The target is a DUF3850 domain-containing protein from Flavobacterium: MTHELKIKYEFAQLHFTGKKNWELRKNDRDFKVGDTIRFKILEFEESSNWSYERTITNVFEDTTLGLQEGFAILSIEKPL

The starting antibody Fv, numbered sequentially along each chain: VH: EVKLLESGPGLVAPSESLSITCTISGFSFSKHDFSWIRQPPGKGLEWLGVIWYDGKTYFNSLFKSRLSITRDNSKSQVFLEMDSLQTDDTAMYYCAKTYKNGGITYWGQGTSVTVSS VL: EIVMTQSPKFMSTSIGDRVNITCKATQNIGNYITWYQQKPGQSPQALIFLVEVKLTGVPARFTGSGSGTDFTLTINNVKSEDLADYFCLQGNESSSTFGSGTKLEIK

Predicted complex (target, then binder):
């Protein structure tokens, strides 16, 4: 399943450099391991014509250590 | 719809100056950065310079002594001025929306400039 | 000053082939590279920036790869509409450099 998410340019850069291989998001989409995220980079206050894809490799929803209920940490990697 | 439209003189005599205006519509001009690029007939692309949203400019060192780039936020316009044109300055001239350290998202259609006596 | 060496300068290929176009930088540019397609009689159009990020509408058969100094645009399953010139661009705050270009022809 493919989910479209918006992302700010500076955060997308962290994906590209490998410094951030995760996303913290409200889990209103029922994210699952193996799903695809299509990130639309924000331009002009809206989604731009620029996008890239990542594959979800882990979904963490445990509220231990302050993770708010209803939120998930998504581990991501480049698709095969 | 985002548009960039170049307007220039078409024909320039040798040793004269060139002025090109880029008019931008469809987004908040004052927050954005713009570059000028040219393409001589049958040749590749040459980056001329950039103007950032805060008015800072940088130029290709090969052209720096002849170039000026300015912007007018109230008119949503960017201006290219080039002095002392010669026949090898004949080219299609483009303005483009540029991101810092990123790609160009939008190009104008270009304006043709011929330098001929 | 960063020099972008683009190759090949010219390529003639058949429909269905795979084409690789390369750009090499004289120093590390991270991932700050953009690829452009220029069809005959048109202004350049961006395909891919930051190595892998595609413009909406760019076909899946176009892909980008590389890092540091060596970058590749790959066109899989070439189609007749891919007849164009292709350019790379590197840039930073104060300077940008286009590659010399690759003319792709279809046999």
């Amino acid at each position: 399943m493919t989910h479209e998410l918006k992302i700010k340019y500076e955060f997308a850069q962290l994906h590209f450099t490998g410094k951030k291989n995760w996303e913290l998001r409200k889990n209103d989409r029922d994210f699952k391991v193996g799903d695809t995220i299509r990130f639309k980079i924000l331009e002009f206050e809206e989604s731009s014509n620029w996008s890239y894809e990542r594959t979800i490799t882990n979904v963490f929803e445990d509220t231990t250590l302050g993770l708010q209920e209803g939120f998930a940490i998504l581990s991501i990697e480049k698709p095969l | 719809e985002v548009k960039l439209l170049e307007s220039g003189p078409g024909l320039v005599a040798p040793s004269e100056s060139l002025s090109i205006t880029c008019t931008i519509s469809g987004f908040s001009f004052s927050k954005h950065d713009f570059s000028w690029i040219r393409q001589p007939p049958g040749k590749g692309l040459e980056w001329l310079g950039v103007i950032w949203y805060d008015g800072k400019t940088y130029f290709n060192s090969l052209f720096k002594s002849r170039l000026s780039i300015t912007r007018d936020n109230s008119k949503s316009q960017v201006f290219l001025e080039m002095d002392s044109l010669q026949t090898d300055d004949t080219a299609m001239y483009y303005c483009a929306k540029t991101y810092k350290n990123g790609g160009i998202t939008y190009w104008g259609q270009g304006t043709s400039v011929t330098v001929s006596s | 000053e960063i020099v972008m060496t683009q190759s090949p300068k010219f390529m003639s290929t058949s429909i269905g082939d795979r084409v690789n176009i390369t750009c090499k930088a004289t120093q590390n540019i991270g991932n700050y590279i953009t690829w452009y397609q220029q069809k005959p009689g048109q202004s350049p159009q961006a395909l891919i920036f930051l190595v892998e990020v595609k413009l909406t509408g760019v076909p899946a058969r176009f892909t980008g790869s590389g890092s540091g100094t060596d970058f590749t645009l790959t066109i899989n399953n070439v189609k007749s509409e891919d007849l164009a010139d292709y350019f790379c661009l590197q840039g930073n705050e104060s300077s940008s450099t286009f590659g010399s270009g690759t003319k792709l022809e279809i046999k």

All structures and binding outcomes here are computed predictions, not measurements.

With light Tyr32 to Ser, Val53 to Tyr and Lys54 to Arg, is predicted binding tightened or loosened? Loosened, so the starting design remains the parent, the best so far. In CDR-L2, Val53 nestles against target Phe16, Ile41 and Trp50 through Tyr52, while Lys54 makes a backbone hydrogen bond with target Ser51. Tyr32 only grazes the target. Tyrosine may crowd position 53, but the variant has no reliable pose to show it.

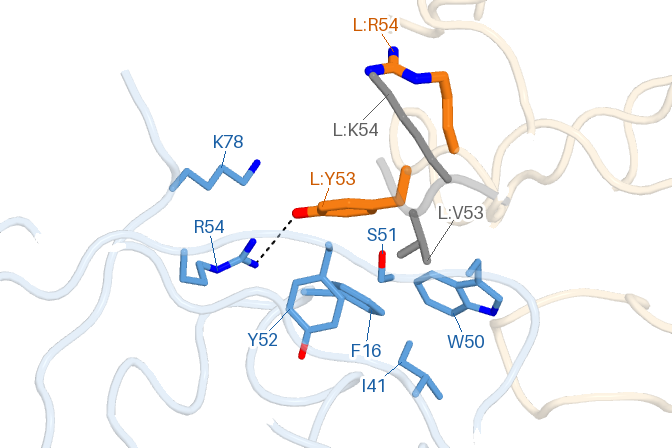
Light Val53 to Tyr and Lys54 to Arg near target Phe16, Trp50 and Ser51, with old side chains gray, new ones orange and target residues blue. These views use one predicted model apiece and draw its polar contacts as dashes; only those that persist from model to model count as bonds in the text.

Would heavy Phe27 to Leu with light Tyr32 to Phe change modelled binding? Yes, it weakens. Phe27 in CDR-H1 rests against target Phe44, and Tyr32 in CDR-L1 brushes target Tyr9 and Gln13. Losing either the ring or the hydroxyl could matter, but the variant cannot be placed with confidence.

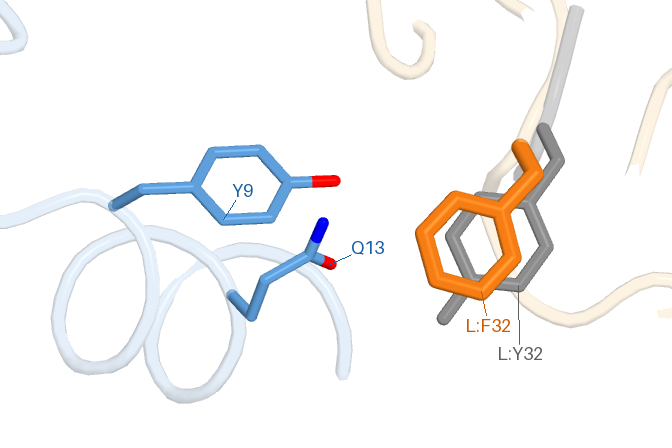
Light Tyr32 to Phe beside target Tyr9 and Gln13.

Is heavy His32 to Arg with light Leu55 to Asn a predicted gain in affinity? No, it is about unchanged, and neither mutation is kept. Arg32 retains histidine's contact with target Phe44 and adds salt bridges to Glu43 and Glu46. Asn55 still lies against target Trp50 but gives up leucine's packing on Asn49. Gain and loss may cancel.

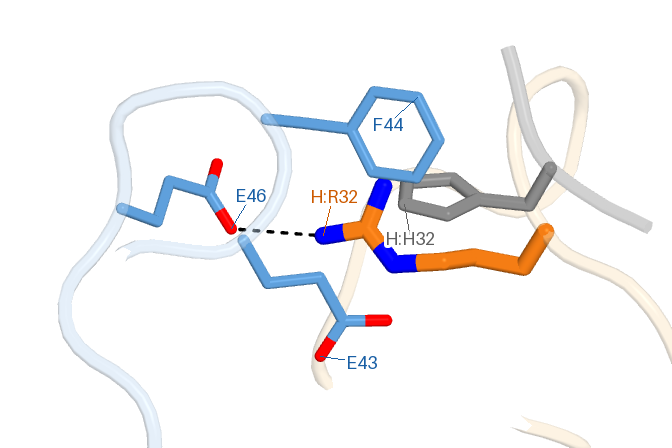
Heavy His32 to Arg with target Glu43, Phe44 and Glu46.

Should light Val53 to Ala be considered a downgrade in predicted binding? No, it is essentially a lateral move, and the parent stands. Alanine keeps only target Tyr52 from valine's broad patch, while light Tyr32 gains a hydrogen bond to target Gln13. Valine's packing appears dispensable.

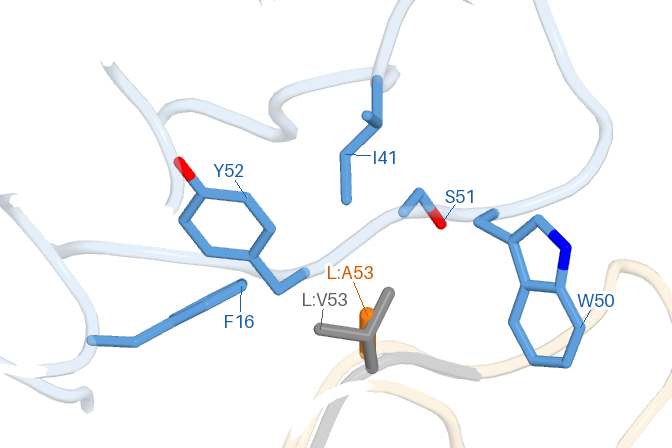
Light Val53 to Ala among target Phe16, Ile41, Trp50 and Tyr52.

Is the variant with heavy Tyr106 to Arg and light Glu52 to Val predicted to bind more strongly? No, it appears to bind more weakly. In the parent, Tyr106 of CDR-H3 leans on target Phe44, and Glu52 of CDR-L2 touches target Phe16 and forms salt bridges with Arg54 and Lys78. Valine cannot pair with those charges, a plausible cost, though no dependable pose emerges.

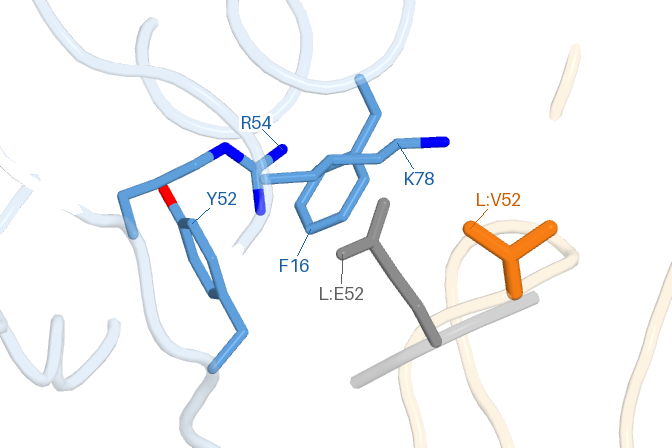
Light Glu52 to Val near target Phe16, Arg54 and Lys78.

Do light Glu52 to Leu, Leu55 to Glu and Thr56 to Asp tighten or loosen the modelled complex? They loosen it, by the look of it. The salt-bridging glutamate is removed, and acids replace Leu55, which covers target Asn49 and Trp50, and Thr56, which hydrogen-bonds to the Asn49 backbone. Charge may be unwelcome beside the tryptophan, but the pose is too uncertain to tell.

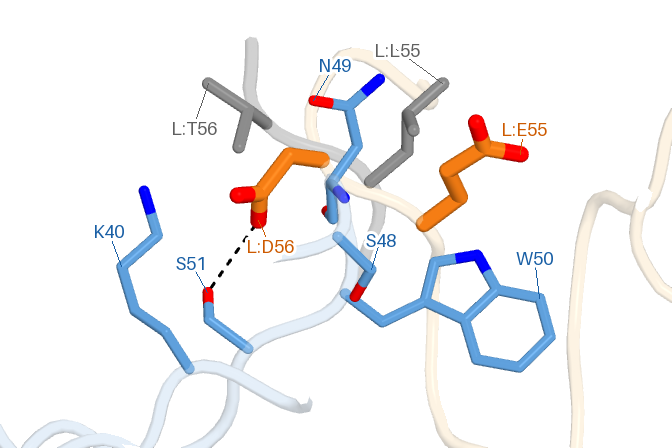
Light Leu55 to Glu and Thr56 to Asp beside target Asn49 and Trp50.

Would heavy His32 to Trp with light Glu52 to Ile bind any differently from the parent? Yes, far more weakly in the prediction, with no trustworthy pose. Tryptophan adds bulk where histidine meets target Phe44, and isoleucine cannot form salt bridges. Every hydrophobic replacement of Glu52 has fared worse, suggesting its charge matters, although none was tested alone.

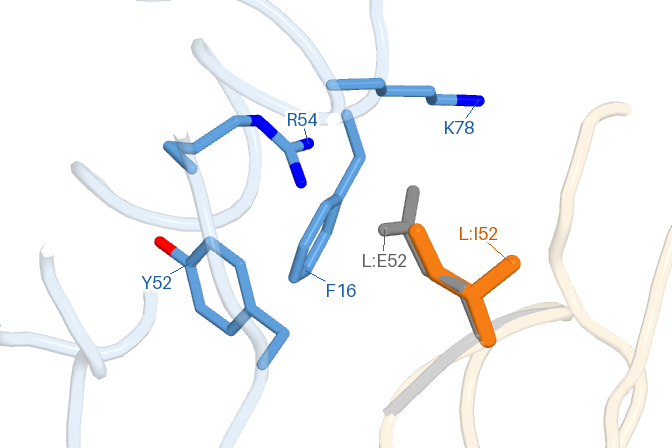
Light Glu52 to Ile, overlaid on the parent's pose, near target Arg54 and Lys78.

Is light Tyr32 to Asn a gain-of-affinity mutation? No, it reduces predicted affinity and leaves the pose unresolved. Tyrosine's faint contact with target Tyr9 and Gln13 hardly explains this, but the single change shows that the position matters.

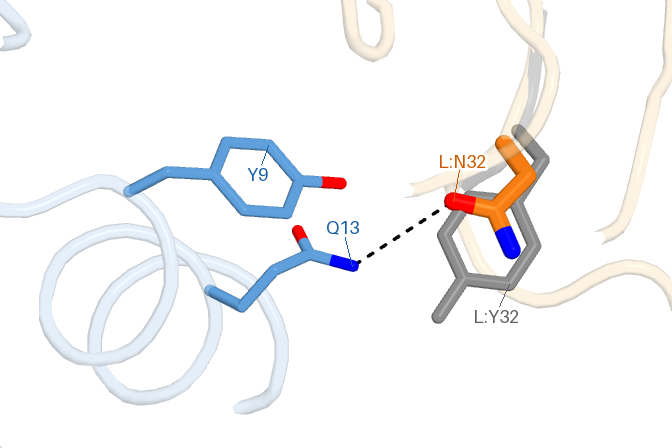
Light Tyr32 to Asn beside target Tyr9 and Gln13.

Should heavy Tyr99 to Phe with light Leu55 to Asn count as a downgrade? No, it is a large predicted upgrade and becomes the parent. In CDR-H3, Tyr99 packed only against target Glu43, whereas Phe99 also reaches Tyr9 and Ile41. Heavy His32 gains a hydrogen bond to Glu43. Asn55 keeps target Trp50, though it and light Thr56 stop packing on Asn49. Shedding the hydroxyl may let the ring settle into a hydrophobic site, but Phe99 is never tested without Asn55.

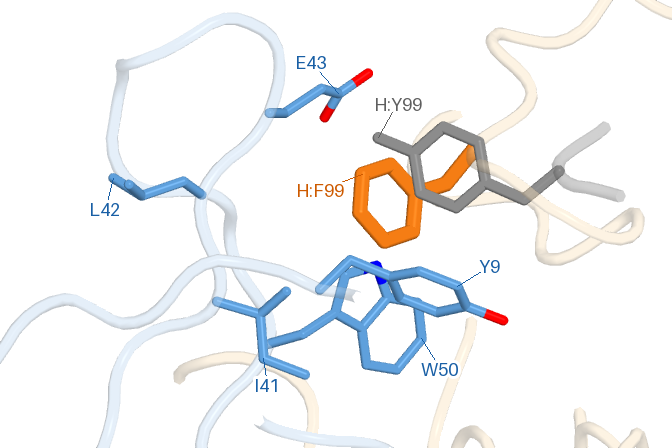
Heavy Tyr99 to Phe among target Tyr9, Ile41, Glu43 and Trp50.

Is the variant with heavy His32 to Arg, heavy Asn101 to Gln and light Lys54 to Tyr expected to bind more strongly? Yes, and all three are carried forward. Arg32 trades a hydrogen bond to target Glu43 for salt bridges with Glu43 and Glu46. The longer Gln101 in CDR-H3 hydrogen-bonds to target Tyr9, which asparagine only skimmed. Tyr54 preserves the backbone bond to target Ser51, while light Asn31 loses a hydrogen bond to target Gln13. The individual contributions cannot be separated.

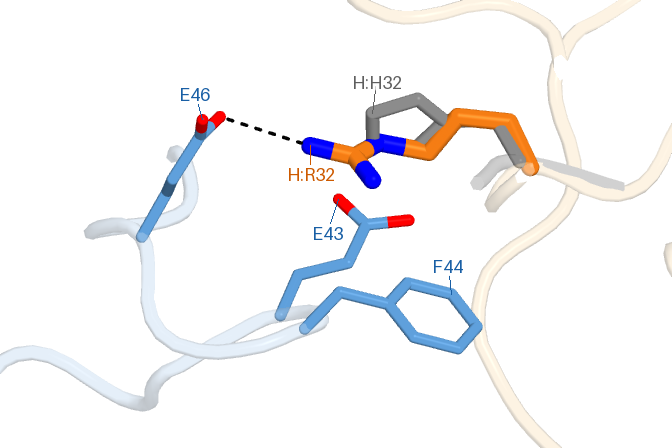
Heavy His32 to Arg facing target Glu43, Phe44 and Glu46.

With light Asn31 to Val, is modelled binding tightened or loosened? Loosened, and greatly. This CDR-L1 asparagine only brushes target Gln13 and Phe16, and valine retains just the Phe16 contact. A polar group may be needed near Gln13, but these contacts do not explain so large a drop.

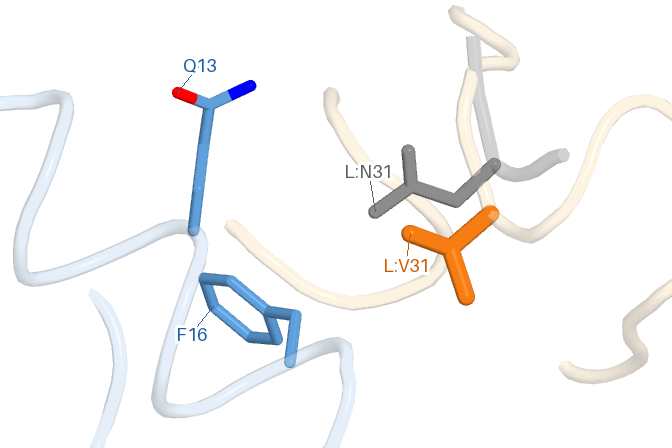
Light Asn31 to Val near target Gln13 and Phe16.

Would heavy Arg32 to Tyr with light Val53 to Leu and Tyr54 to Phe alter predicted binding? Yes, it becomes much weaker. Tyr32 touches target Glu43 and Phe44 and hydrogen-bonds to Glu46, but the salt bridges are gone. Leu53 loses target Ser51, while Phe54 keeps its backbone bond and adds packing from target Ser51 through Glu53 and on Arg38. Elsewhere, heavy Phe99 leaves target Ile41 and light Phe49 leaves Tyr9. The new packing seemingly cannot offset lost charge pairing and displaced rings.

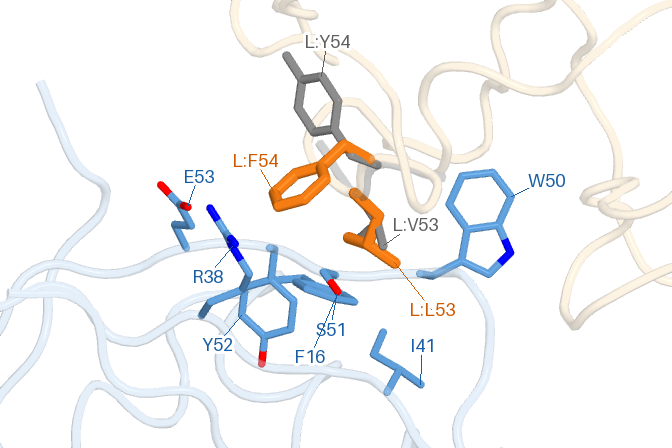
Light Val53 to Leu and Tyr54 to Phe near target Arg38, Trp50, Ser51 and Tyr52.

Is heavy Gly103 to Phe a gain in computed affinity? No, it lowers it. This CDR-H3 glycine sits lightly beside target Trp50, whereas phenylalanine packs against Tyr9. Heavy Lys100 gains a salt bridge to target Glu10, but heavy Phe99 loses Trp50 and heavy Tyr106 loses a hydrogen bond to target Asn49. The bulk probably shifts the loop away from more valuable contacts.

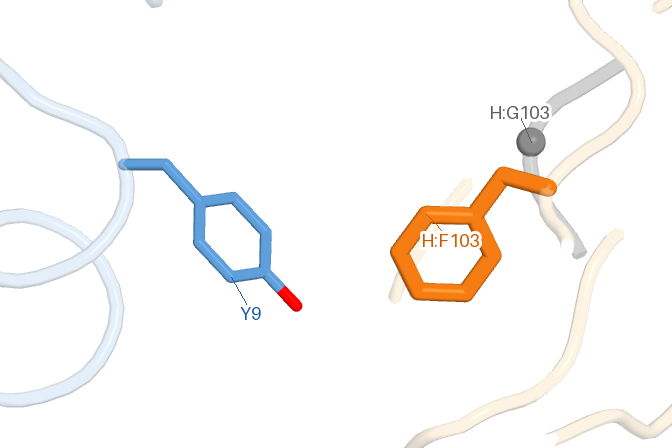
Heavy Gly103 to Phe beside target Tyr9.

Is heavy Tyr53 to Phe with light Thr34 to Val and Leu50 to Ile a downgrade in predicted binding? Yes, a large one. Position 53 in CDR-H2 loses its hold on target Phe44, and position 34 in CDR-L1 its slight touch on Trp50. Ile50 in CDR-L2 meets target Tyr9 and Phe16 as leucine did. The two lost hydroxyls or isoleucine's different branching could be responsible.

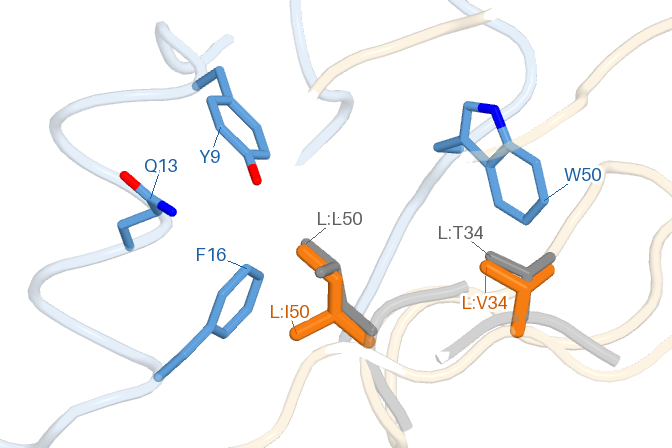
Light Leu50 to Ile and Thr34 to Val near target Tyr9, Phe16 and Trp50.

Is the light Tyr54 to Leu variant predicted to bind more strongly? No, it appears far weaker. The backbone hydrogen bond to target Ser51 disappears, leaving only glancing contacts, and light Val53 loses target Ile41. Lysine, tyrosine and phenylalanine all supported that bond, so leucine may disturb the backbone's alignment.

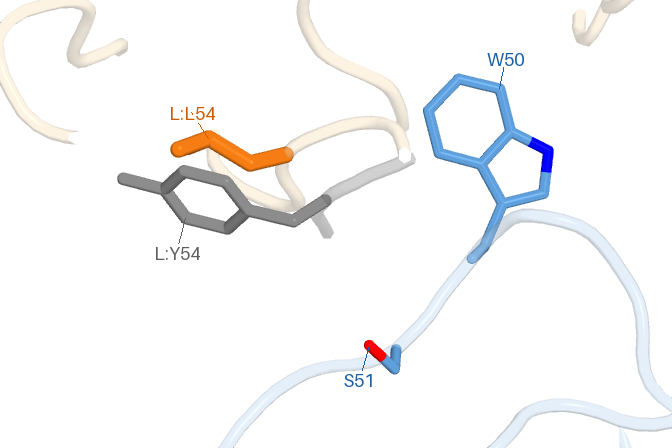
Light Tyr54 to Leu beside target Trp50 and Ser51.

With light Val53 to Ala on the current parent, is predicted binding tightened or loosened? Tightened, and the mutation is kept. Alanine only skims the patch valine filled, but light Asn31 regains its hydrogen bond to target Gln13 and light Leu50 now packs there too. A smaller side chain may let its neighbours settle closer. The same mutation was neutral earlier, so its benefit depends on the background.

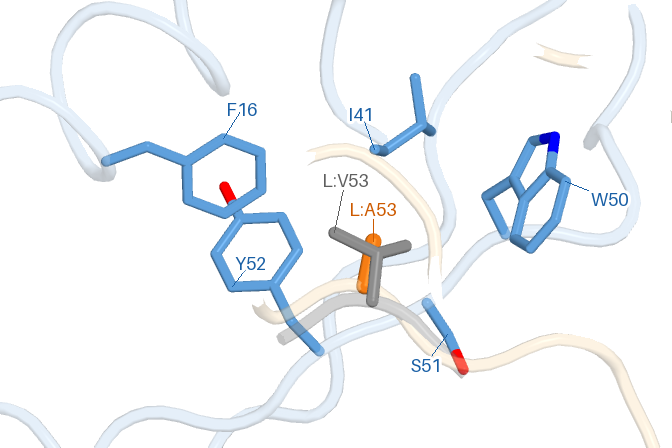
Light Val53 to Ala against target Phe16, Ile41, Trp50 and Tyr52.

Would heavy Phe99 to Leu with light Phe49 to Asn bind differently from the parent? Yes, more weakly in the model. Leu99 loses target Tyr9, Ile41 and Glu43, and framework Asn49 loses Tyr9, leaving each with only Trp50. Light Tyr54 gains a hydrogen bond to target Arg38, but the smaller side chains apparently cannot span the surface the two rings covered.

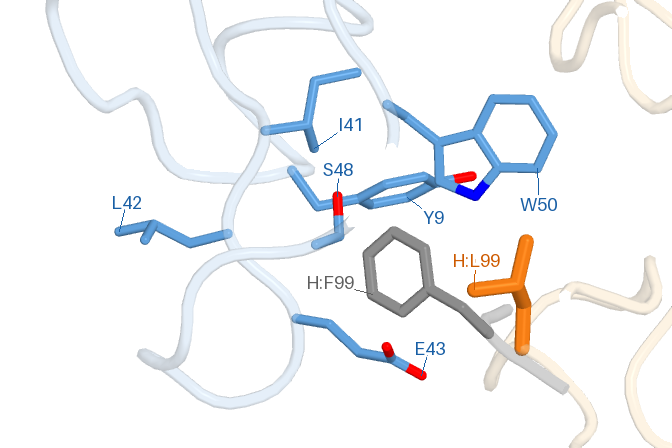
Heavy Phe99 to Leu among target Tyr9, Ile41, Glu43 and Trp50.

The best design, predicted to bind far better than the start, carries heavy Arg32, Phe99 and Gln101 with light Ala53, Tyr54 and Asn55: VH: EVKLLESGPGLVAPSESLSITCTISGFSFSKRDFSWIRQPPGKGLEWLGVIWYDGKTYFNSLFKSRLSITRDNSKSQVFLEMDSLQTDDTAMYYCAKTFKQGGITYWGQGTSVTVSS VL: EIVMTQSPKFMSTSIGDRVNITCKATQNIGNYITWYQQKPGQSPQALIFLVEAYNTGVPARFTGSGSGTDFTLTINNVKSEDLADYFCLQGNESSSTFGSGTKLEIK

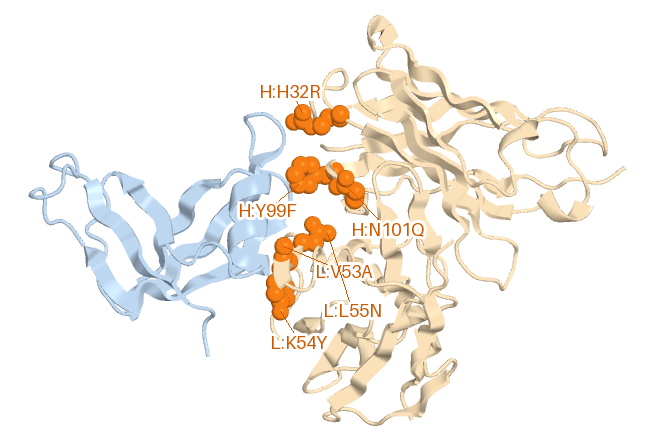
The final complex, with the target pale blue, the binder pale orange and side chains that differ from the start as orange spheres.

The predictions favor a binder that covers target Tyr9 and Trp50 with aromatic rings, here heavy Phe99 and light Phe49, while light Leu50 lies against target Phe16. Around that core they favor opposite charges: heavy Arg32 and Lys97 facing target Glu43, with Arg32 also reaching Glu46, and light Glu52 facing target Arg54 and Lys78. Light Asn31 and Tyr32 supply hydrogen bonds to target Gln13. Light Tyr54 and Thr56 pair backbone to backbone with target Ser51 and Asn49, and light Asn55 and heavy Tyr106 add polar contacts to Asn49. Small residues suit light 53 and heavy 103.

The clearest things to avoid, each tested alone, are valine at light 31, asparagine at light 32, leucine at light 54 and phenylalanine at heavy 103. Combined mutations also argue against removing the paired charges or shrinking the core rings.